The target was a RelE/StbE family mRNA interferase toxin from a type II toxin-antitoxin system of Turicimonas.

Target sequence: MLNLEITNSFKKDLKTCRRRNLDIQKLDYVFQKLLQEEDVSLFKDHALIGNWINHRELHIQSDWLLIYIKTSESIIAVRTGSHADLFETQHH

Starting nanobody, numbered sequentially along the chain: QVQLQESGGGLVQAGGSLRLSCTTSGRTSSVKAMSWFRQAPGEEREFVGAIIIAIGFKYYADSVKGRFTISRDNAKNTFYLQMNSLKTEDTAVYYCAADLRFTIGVRASQYDYWGQGTQVTVSS

The two are predicted to dock like this:
């Protein structure tokens, strides 16, 4: 069982997700899977590259992403939201 | 400078329920996460469950999942552990621990702020 850490950016992102009425129970389920080191391949989990080196991304649902770091001891939740929220400001 | 005090322990029959309280004082706004641990005689402190306060995320050990629930009352600086369907294996001293970071640590060594504990005894 891994530790969980969240960033200030994740906390702000989650407020936006709540305002959009996204189902937070789906995020809680994903966290449970990650903390138990269970298989998350059904969420299209994959490593990111470039500016996101050492980060992973998965899809909580079709337009709802989680960006996180996995270490030997911890899951660090870095960002969450739509693809537009997370990537389009970096790719103009 | 965070002080923690558990209360609400006691003797209860198996299948019964009990609610523990953890009251925080001092720099209470600095508390970002709260965890419950328990210790049976001759054993190390075992993770029971935790909450990251700002996002309301709750996490429980498999042994208590579905039976125990963490909640809080901001107005009273108090966290609760509602324990239902109690088993004799739940007999332990229960501790609350606080983290000043947005972190759920599952090992007791990761916490600097502890209560003194409250005894829960589940009889068959």
């Amino acid at each position: 069982m891994l530790n969980l850490e969240i960033t200030n950016s994740f906390k702000k992102d989650l407020k936006t997700c709540r305002r959009r009425n996204l189902d937070i129970q789906k995020l809680d389920y994903v966290f449970q899977k990650l903390l138990q080191e269970e298989d998350v391949s059904l969420f299209k989990d994959h490593a990111l590259i470039g500016n996101w080196i050492n980060h992973r991304e998965l899809h909580i649902q079709s337009d709802w992403l989680l960006i996180y770091i996995k270490t030997s001891e911890s899951i660090i939740a870095v960002r969450t939201g739509s693809h537009a929220d997370l990537f389009e400001t970096q790719h103009h | 400078q965070v002080q923690l005090q558990e209360s609400g322990g006691g003797l209860v029959q198996a299948g019964g329920s009990l609610r523990l309280s953890c009251t925080t004082s001092g720099r209470t706004s600095s508390v970002k996460a709260m965890s419950w641990f328990r210790q049976a005689p001759g054993e190390e402190r075992e993770f029971v469950g935790a909450i990251i306060i700002a996002i309301g995320f709750k996490y429980y050990a498999d042994s208590v999942k579905g039976r125990f629930t963490i909640s809080r009352d901001n107005a009273k600086n108090t966290f609760y552990l509602q324990m239902n369907s109690l088993k004799t294996e739940d007999t332990a001293v229960y501790y609350c621990a606080a983290d000043l970071r947005f972190t759920i640590g599952v090992r007791a060594s990761q916490y600097d702020y502890w209560g003194q504990g409250t005894q829960v005894t589940v009889s068959s």

All structures and binding effects described here were computed, not measured.

## Step 1: Position 57

Changing the binder's phenylalanine 57 to tyrosine, in CDR2, was predicted to destabilize the complex severely, so the starting design remained the parent sequence. Phe57 had rested against the target's Leu4, Asp28, Phe31 and Leu35, a mostly hydrophobic patch. The variant could not be placed reliably on the target. Tyrosine adds only a hydroxyl, and one plausible reading is that this polar group found neither room nor a partner there.

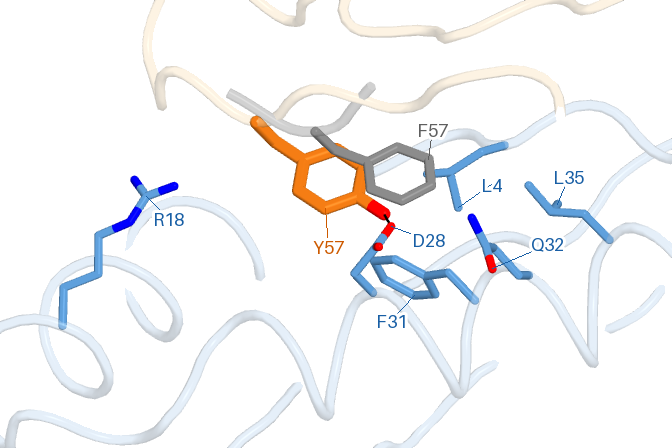
Phenylalanine 57 (gray) to tyrosine (orange), with target residues Leu4, Arg18, Asp28, Phe31, Gln32 and Leu35 in blue. The close-ups each come from a single predicted structure, whose polar contacts are dashed; only those that persist from model to model count as bonds in the text.

## Step 2: Positions 55 and 105

Two edits came together, isoleucine 55 to tyrosine in CDR2 and glycine 105 to lysine in CDR3. The pair was predicted to stabilize the complex, and both entered the parent sequence.

Ile55 had touched the target's Ile6 and Leu14, with a hydrogen bond from its backbone to Arg18. Tyr55 kept these and reached Phe10, Ile24, Leu27, Asp28 and Phe31 on the target's helices, hydrogen bonding to both the side chain and backbone of Asp28. A ring with a polar tip seemed well suited to a greasy surface with an acid beside it. Lys105 settled against the target's Asn3, which glycine had only grazed, while the binder's Phe57 and Tyr59 gained packing with target Gln32 and Gln36, respectively. This step could not divide the credit between the edits.

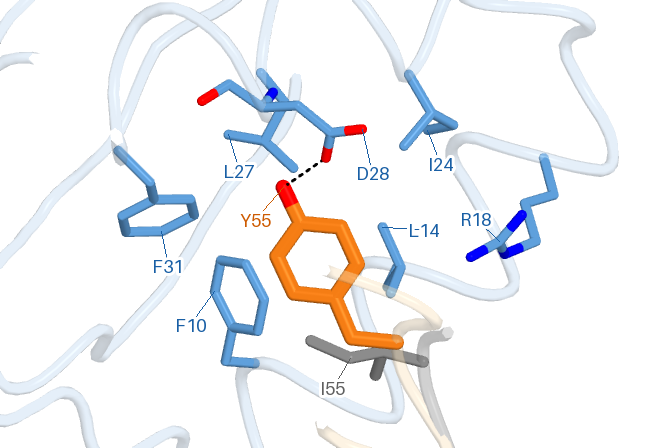
Isoleucine 55 to tyrosine, among target residues Phe10, Leu14, Arg18, Ile24, Leu27, Asp28 and Phe31.

## Step 3: Position 54

The CDR2 edit of alanine 54 to arginine brought a large predicted destabilization and was dropped. Ala54 had sat against the target's Lys11, whereas Arg54 only brushed its Arg18. Nearby contacts shifted too, with the binder's Ile52 losing target Leu4 and Ile6, and Tyr55 trading target Phe10 for Lys11. A long, positive side chain near two positive target residues probably pushed the loop out of place.

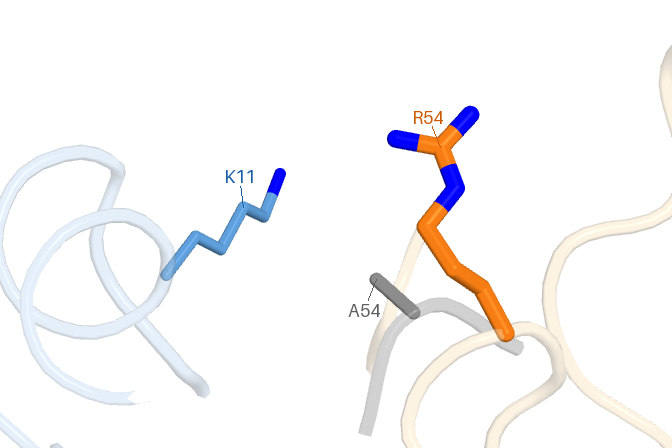
Alanine 54 to arginine, beside the target's Lys11.

## Step 4: Position 105

Taking lysine 105 to serine in CDR3 was predicted to destabilize the complex greatly, so lysine stayed. Lys105 had lain along the target's Asn3, and the serine variant gave no trustworthy binding arrangement. Lost packing may have contributed, but the starting design had formed a modelled interface with glycine here, so that contact did not fully explain the drop.

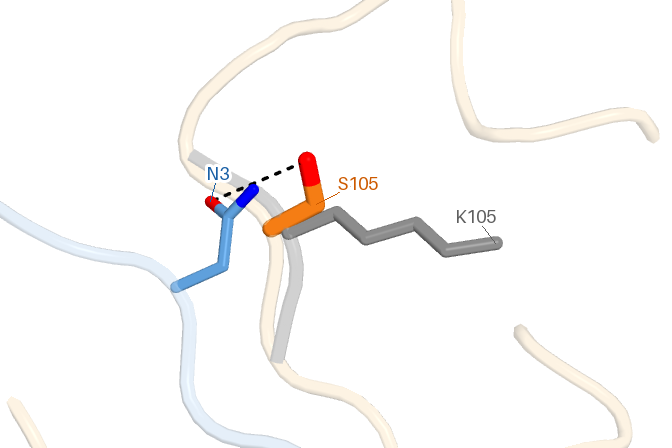
Lysine 105 to serine, next to the target's Asn3.

## Step 5: Position 106

Valine 106 to lysine, also in CDR3, was predicted to stabilize the complex and was carried forward. Like valine, Lys106 contacted the target's Met1 and used its own backbone to hydrogen bond with target Asn3. It added a hydrogen bond to the backbone of Met1, although the binder's Tyr55 lost contact with target Ile6. Lysine likely helped by supplying both a hydrocarbon stem for packing and a terminal hydrogen bond donor.

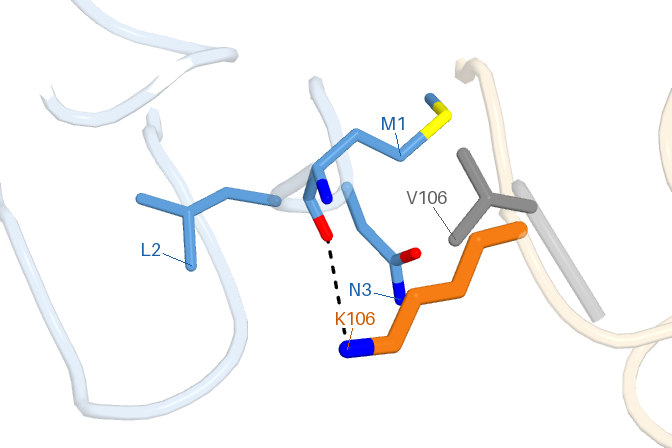
Valine 106 to lysine, with the target's Met1, Leu2 and Asn3.

## Step 6: Position 103

With the CDR3 edit of threonine 103 to tyrosine, the predicted complex became much less stable, and the parent sequence was kept. Thr103 had leaned on the target's Glu5, between two binder residues whose backbones paired with the target's strand. No dependable structure emerged for the variant. A rigid ring may have fitted poorly beside that pairing, though there were no new contacts to confirm it.

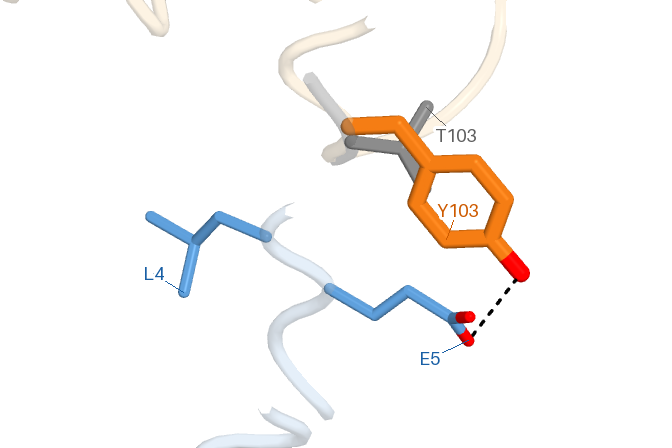
Threonine 103 to tyrosine, near the target's Leu4 and Glu5.

## Step 7: Positions 102 and 106

This step combined phenylalanine 102 to methionine with lysine 106 to valine, both in CDR3. Predicted stability was essentially unchanged, and the pair was not adopted.

Met102 preserved phenylalanine's backbone hydrogen bond to target Ile6 and its packing with Ile6 and Lys11, and also reached Asn8. Val106 gave up the hydrogen bond to the target's Met1. Elsewhere, the binder's Asp62 gained a hydrogen bond to target Gln36, and its Lys58 lost one to target Gln32. Since valine had fared worse than lysine in step 5, a gain and a loss may have cancelled.

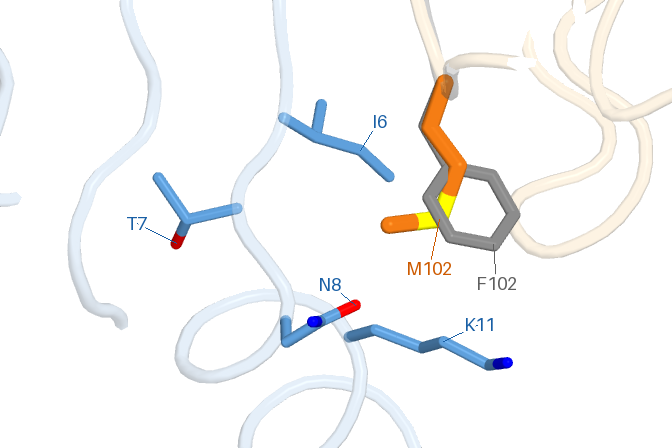
Phenylalanine 102 to methionine, with target residues Ile6, Thr7, Asn8 and Lys11.

## Step 8: Position 110

Glutamine 110 to serine was predicted neither to stabilize nor to destabilize the complex appreciably, so the parent sequence stood. Late in CDR3, Gln110 had only skimmed the target's Asn3, and Ser110 made no lasting contact. This peripheral side chain apparently had little to lose.

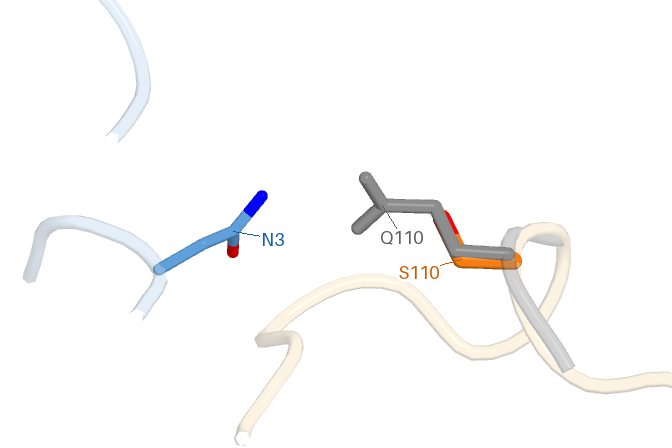
Glutamine 110 to serine, shown with the target's Asn3.

## Step 9: Position 57

Changing phenylalanine 57 to isoleucine was predicted to destabilize the complex sharply, and phenylalanine was retained. Its ring had spanned the target's Leu4, Asp28, Phe31, Gln32 and Leu35, while Ile57 met only Leu14 and Phe31. The binder's Ile52 lost target Leu4, and its Tyr55 lost target Phe10 and Ile24. New backbone hydrogen bonds formed nearby, but the binder's Asp62 also came close to the like-charged target Glu38. Together with step 1, this suggested that the site needed both the breadth of a ring and a nonpolar edge.

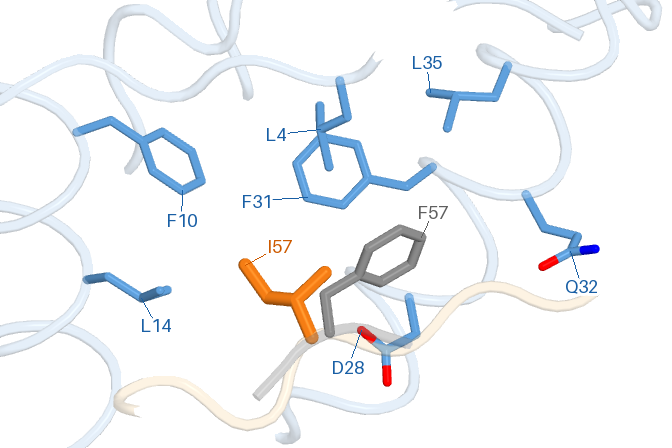
Phenylalanine 57 to isoleucine, among target residues Leu4, Phe10, Leu14, Asp28, Phe31, Gln32 and Leu35.

## Step 10: Positions 55 and 104

Tyrosine 55 to histidine in CDR2 was paired with isoleucine 104 to lysine in CDR3. The prediction was a heavily destabilized complex, and neither edit was kept. Tyr55 had covered the target's helical patch, and Ile104 had formed a backbone-to-backbone hydrogen bond with target Leu4. The variant's placement was too uncertain to read contacts from. Both edits brought more polar side chains near hydrophobic target residues, and either could have been responsible.

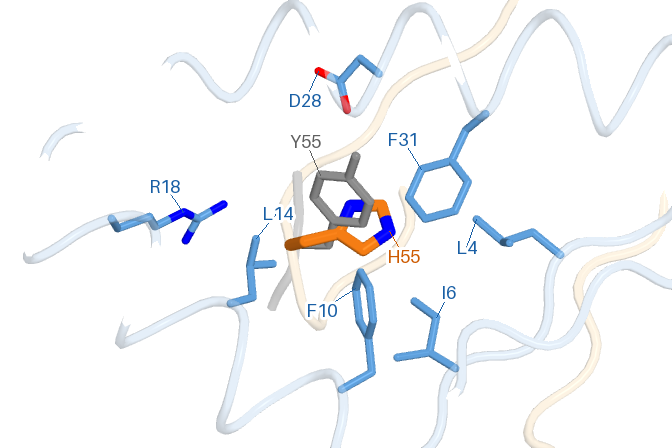
Tyrosine 55 to histidine, with target residues Leu4, Ile6, Phe10, Leu14, Arg18, Asp28 and Phe31.

## Step 11: Position 104

A single edit, isoleucine 104 to asparagine, was predicted to destabilize the complex strongly and was discarded. Again no reliable binding geometry was found. Ile104's hydrogen bond with target Leu4 ran through the backbone, which asparagine could in principle also supply. However, beta-branched, hydrophobic isoleucine favors an extended strand far more than asparagine does, so its side chain may have held that backbone in position.

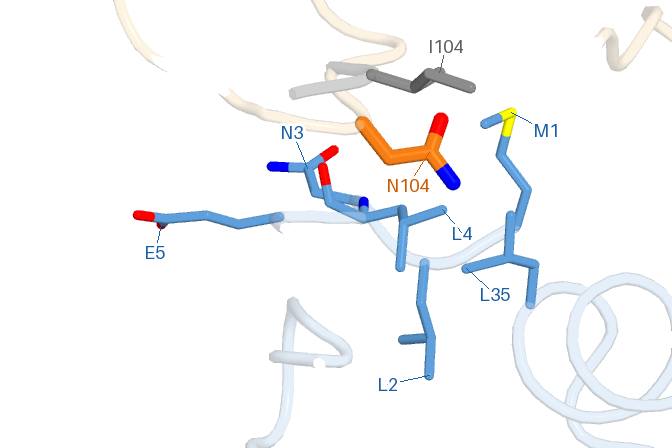
Isoleucine 104 to asparagine, overlaid on the parent sequence's pose, with target residues Met1, Leu2, Asn3, Leu4, Glu5 and Leu35.

## Step 12: Position 55

Editing tyrosine 55 to methionine destabilized the predicted complex, leaving the parent sequence in place. Met55 kept the backbone hydrogen bond to target Arg18 and nestled against the target's Ile6, Phe10, Leu14 and Phe31. It no longer reached Ile24, Leu27 or Asp28, and the hydrogen bonds to Asp28 disappeared. A flexible hydrophobic chain seemed to replace only part of what the ring and hydroxyl had provided.

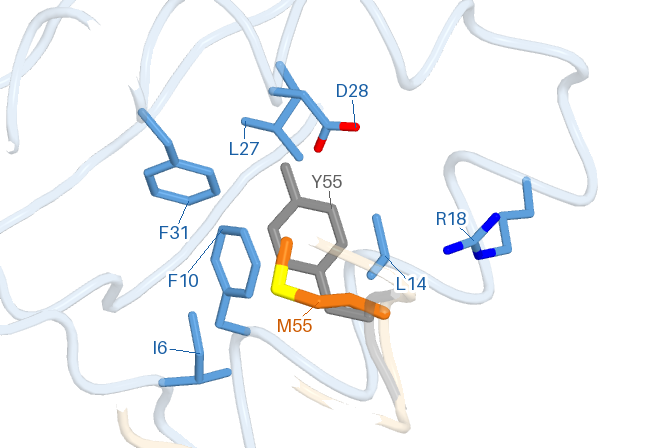
Tyrosine 55 to methionine, among target residues Ile6, Phe10, Leu14, Arg18, Leu27, Asp28 and Phe31.

## Step 13: Position 102

Phenylalanine 102 to tyrosine left predicted stability about where it was and was not taken forward. Tyr102 kept the backbone pairing with target Ile6 and the packing against Ile6 and Lys11, and added a hydrogen bond to Lys11. That bond may have earned little because a hydroxyl and a lysine tip can both be satisfied by water.

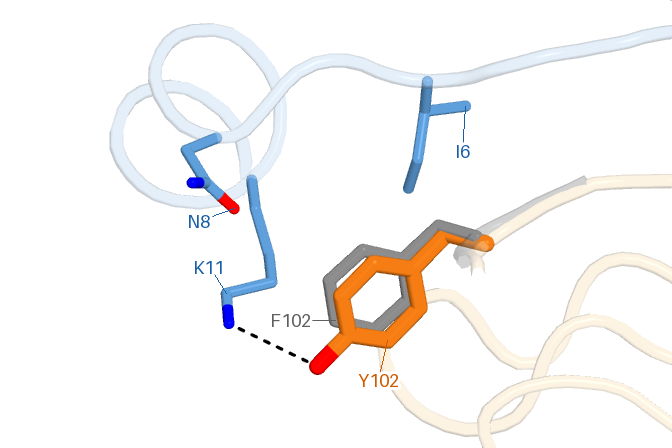
Phenylalanine 102 to tyrosine, beside the target's Ile6, Asn8 and Lys11.

## Step 14: Positions 55 and 102

Together, tyrosine 55 to methionine and phenylalanine 102 to isoleucine were predicted to destabilize the complex severely, and both were dropped. Of tyrosine's broad footprint on the target, Met55 held only Leu14. Ile102 still touched target Ile6 and Lys11 but lacked the backbone hydrogen bond, and the binder's Ile52 and Ala54 lost their packing. The drop was larger than with Met55 alone in step 12, suggesting that isoleucine added harm in this background, perhaps by disturbing the strand pairing.

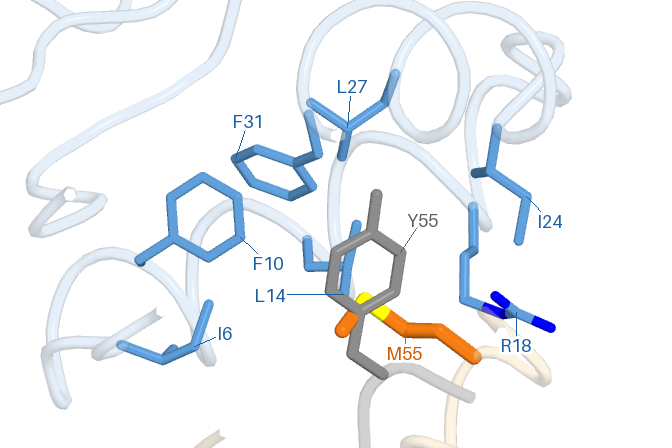
Tyrosine 55 to methionine, with target residues Ile6, Phe10, Leu14, Arg18, Ile24, Leu27 and Phe31.

## Step 15: Position 55

Tyrosine 55 to valine was predicted to destabilize the complex, so tyrosine remained. Val55 preserved the backbone hydrogen bond to the target's Arg18, but its side chain reached only Leu14. Valine was presumably too short to cover the helical patch, and it had no polar group to offer target Asp28.

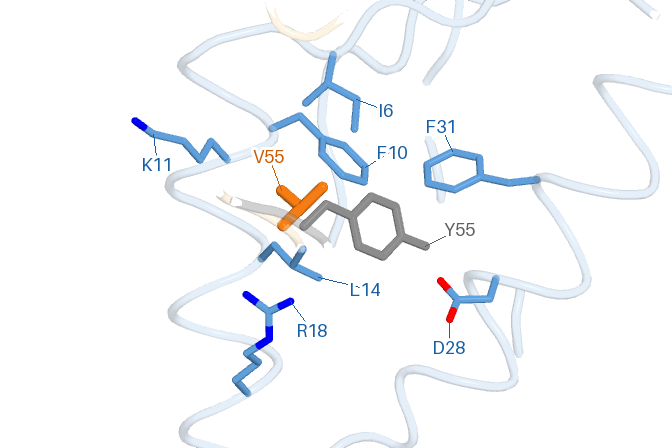
Tyrosine 55 to valine, among target residues Ile6, Phe10, Lys11, Leu14, Arg18, Asp28 and Phe31.

## Step 16: Position 103

Changing threonine 103 to arginine made no clear difference to predicted stability, and the parent sequence kept threonine. Both side chains rested on the target's Glu5, and arginine formed no salt bridge with it despite the opposite charge. Tolerance of such a long residue suggested that tyrosine's trouble in step 6 lay in shape or rigidity more than size.

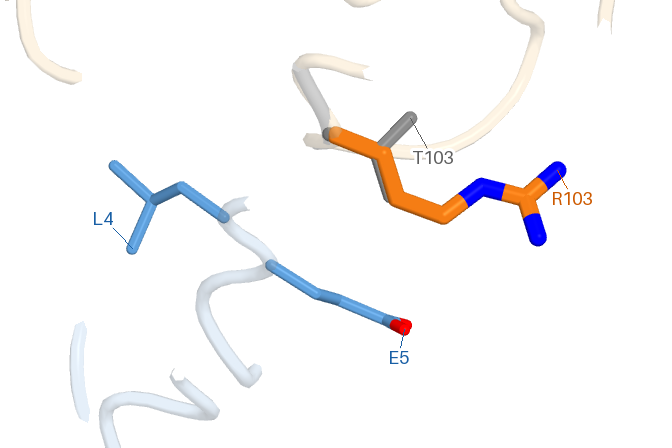
Threonine 103 to arginine, near the target's Leu4 and Glu5.

## Step 17: Position 102

Phenylalanine 102 to methionine, this time alone, was predicted to stabilize the complex and joined the parent sequence. Met102 retained the backbone hydrogen bond with target Ile6 and the packing against Ile6 and Lys11, while adding Asn8. The binder's Tyr55 regained target Ile6, though it lost its hydrogen bond to the backbone of Asp28. A flexible, unbranched chain may have followed this surface more closely than a ring. The result also supported the idea that removing Lys106 had masked this benefit in step 7.

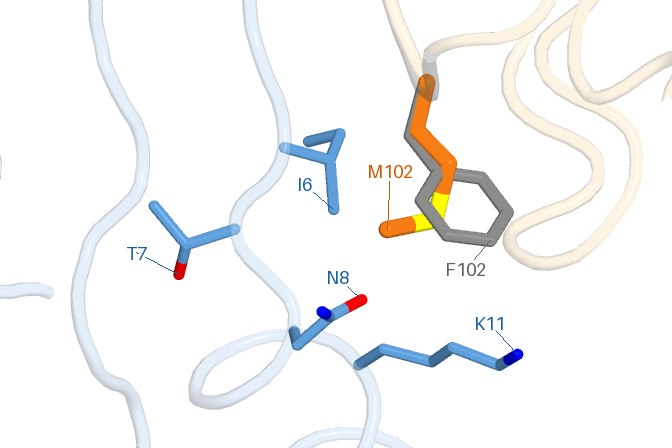
Phenylalanine 102 to methionine, beside target residues Ile6, Thr7, Asn8 and Lys11.

## Step 18: Positions 52 and 102

Isoleucine 52 to leucine in CDR2 came with methionine 102 to threonine in CDR3. A large destabilization was predicted, and the parent sequence stayed as it was. Ile52 had packed against the target's Leu4 and Ile6, which Leu52 scarcely reached. Thr102 lost the backbone hydrogen bond and made only glancing contact with target Leu4, Ile6 and Lys11, while the binder's Ala54 and Tyr55 also shed contacts. Threonine is beta-branched, like the isoleucine in step 14, which hinted at an unsuitable shape for position 102, but neither edit was tested alone.

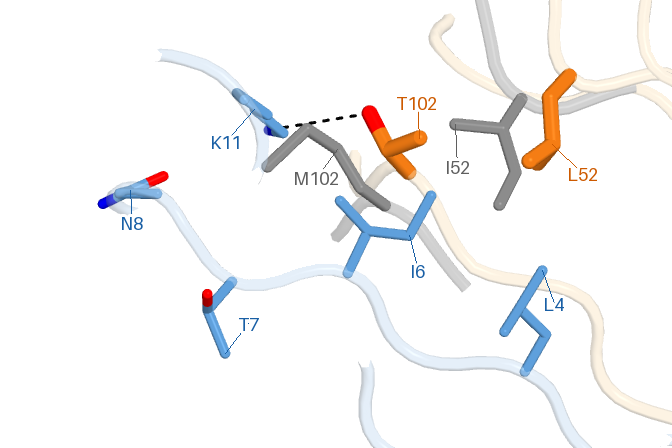
Methionine 102 to threonine and isoleucine 52 to leucine, with target residues Leu4, Ile6, Thr7, Asn8 and Lys11.

## The resulting design

The best design came from step 17, and its complex was predicted to be far more stable than the starting one. It carried isoleucine 55 to tyrosine, phenylalanine 102 to methionine, glycine 105 to lysine and valine 106 to lysine.

Final sequence: QVQLQESGGGLVQAGGSLRLSCTTSGRTSSVKAMSWFRQAPGEEREFVGAIIIAYGFKYYADSVKGRFTISRDNAKNTFYLQMNSLKTEDTAVYYCAADLRMTIKKRASQYDYWGQGTQVTVSS

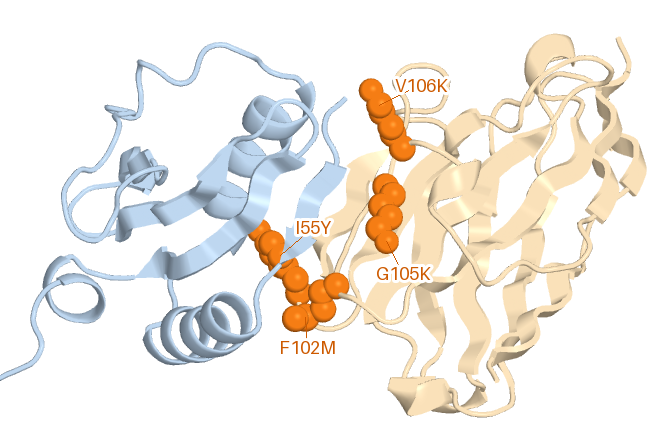
The whole final complex, with the target in pale blue, the binder in pale orange and side chains that differ from the start as orange spheres.

## What the predictions favored

Against the target's helices, the predictions favored two different aromatic residues in CDR2. Position 55 did best with tyrosine, which covered the hydrophobic patch around target Phe10, Leu14 and Phe31 while hydrogen bonding to Asp28. Position 57 did best with the plain ring of phenylalanine. Around them, the binder's Ile52 met target Leu4 and Ile6, its small Ala54 fitted beside target Lys11, and its Tyr59, never varied, hydrogen bonded to target Gln36.

Along the target's N-terminal strand, they favored a CDR3 whose backbone paired with target Ile6 and Leu4, using flexible methionine at 102 and hydrophobic isoleucine at 104. Lysines at 105 and 106 supplied long side chains against target Asn3 and Met1, and the binder's unedited Arg101 formed a salt bridge with target Glu5. Arginine at 103 and serine at 110 were tolerated without benefit.

The single edits to avoid, by these predictions, were arginine at 54, methionine or valine at 55, tyrosine or isoleucine at 57, tyrosine at 103, asparagine at 104 and serine at 105. Leucine at 52, histidine at 55, lysine at 104 and beta-branched residues at 102 were also suspect, though they appeared only in paired edits.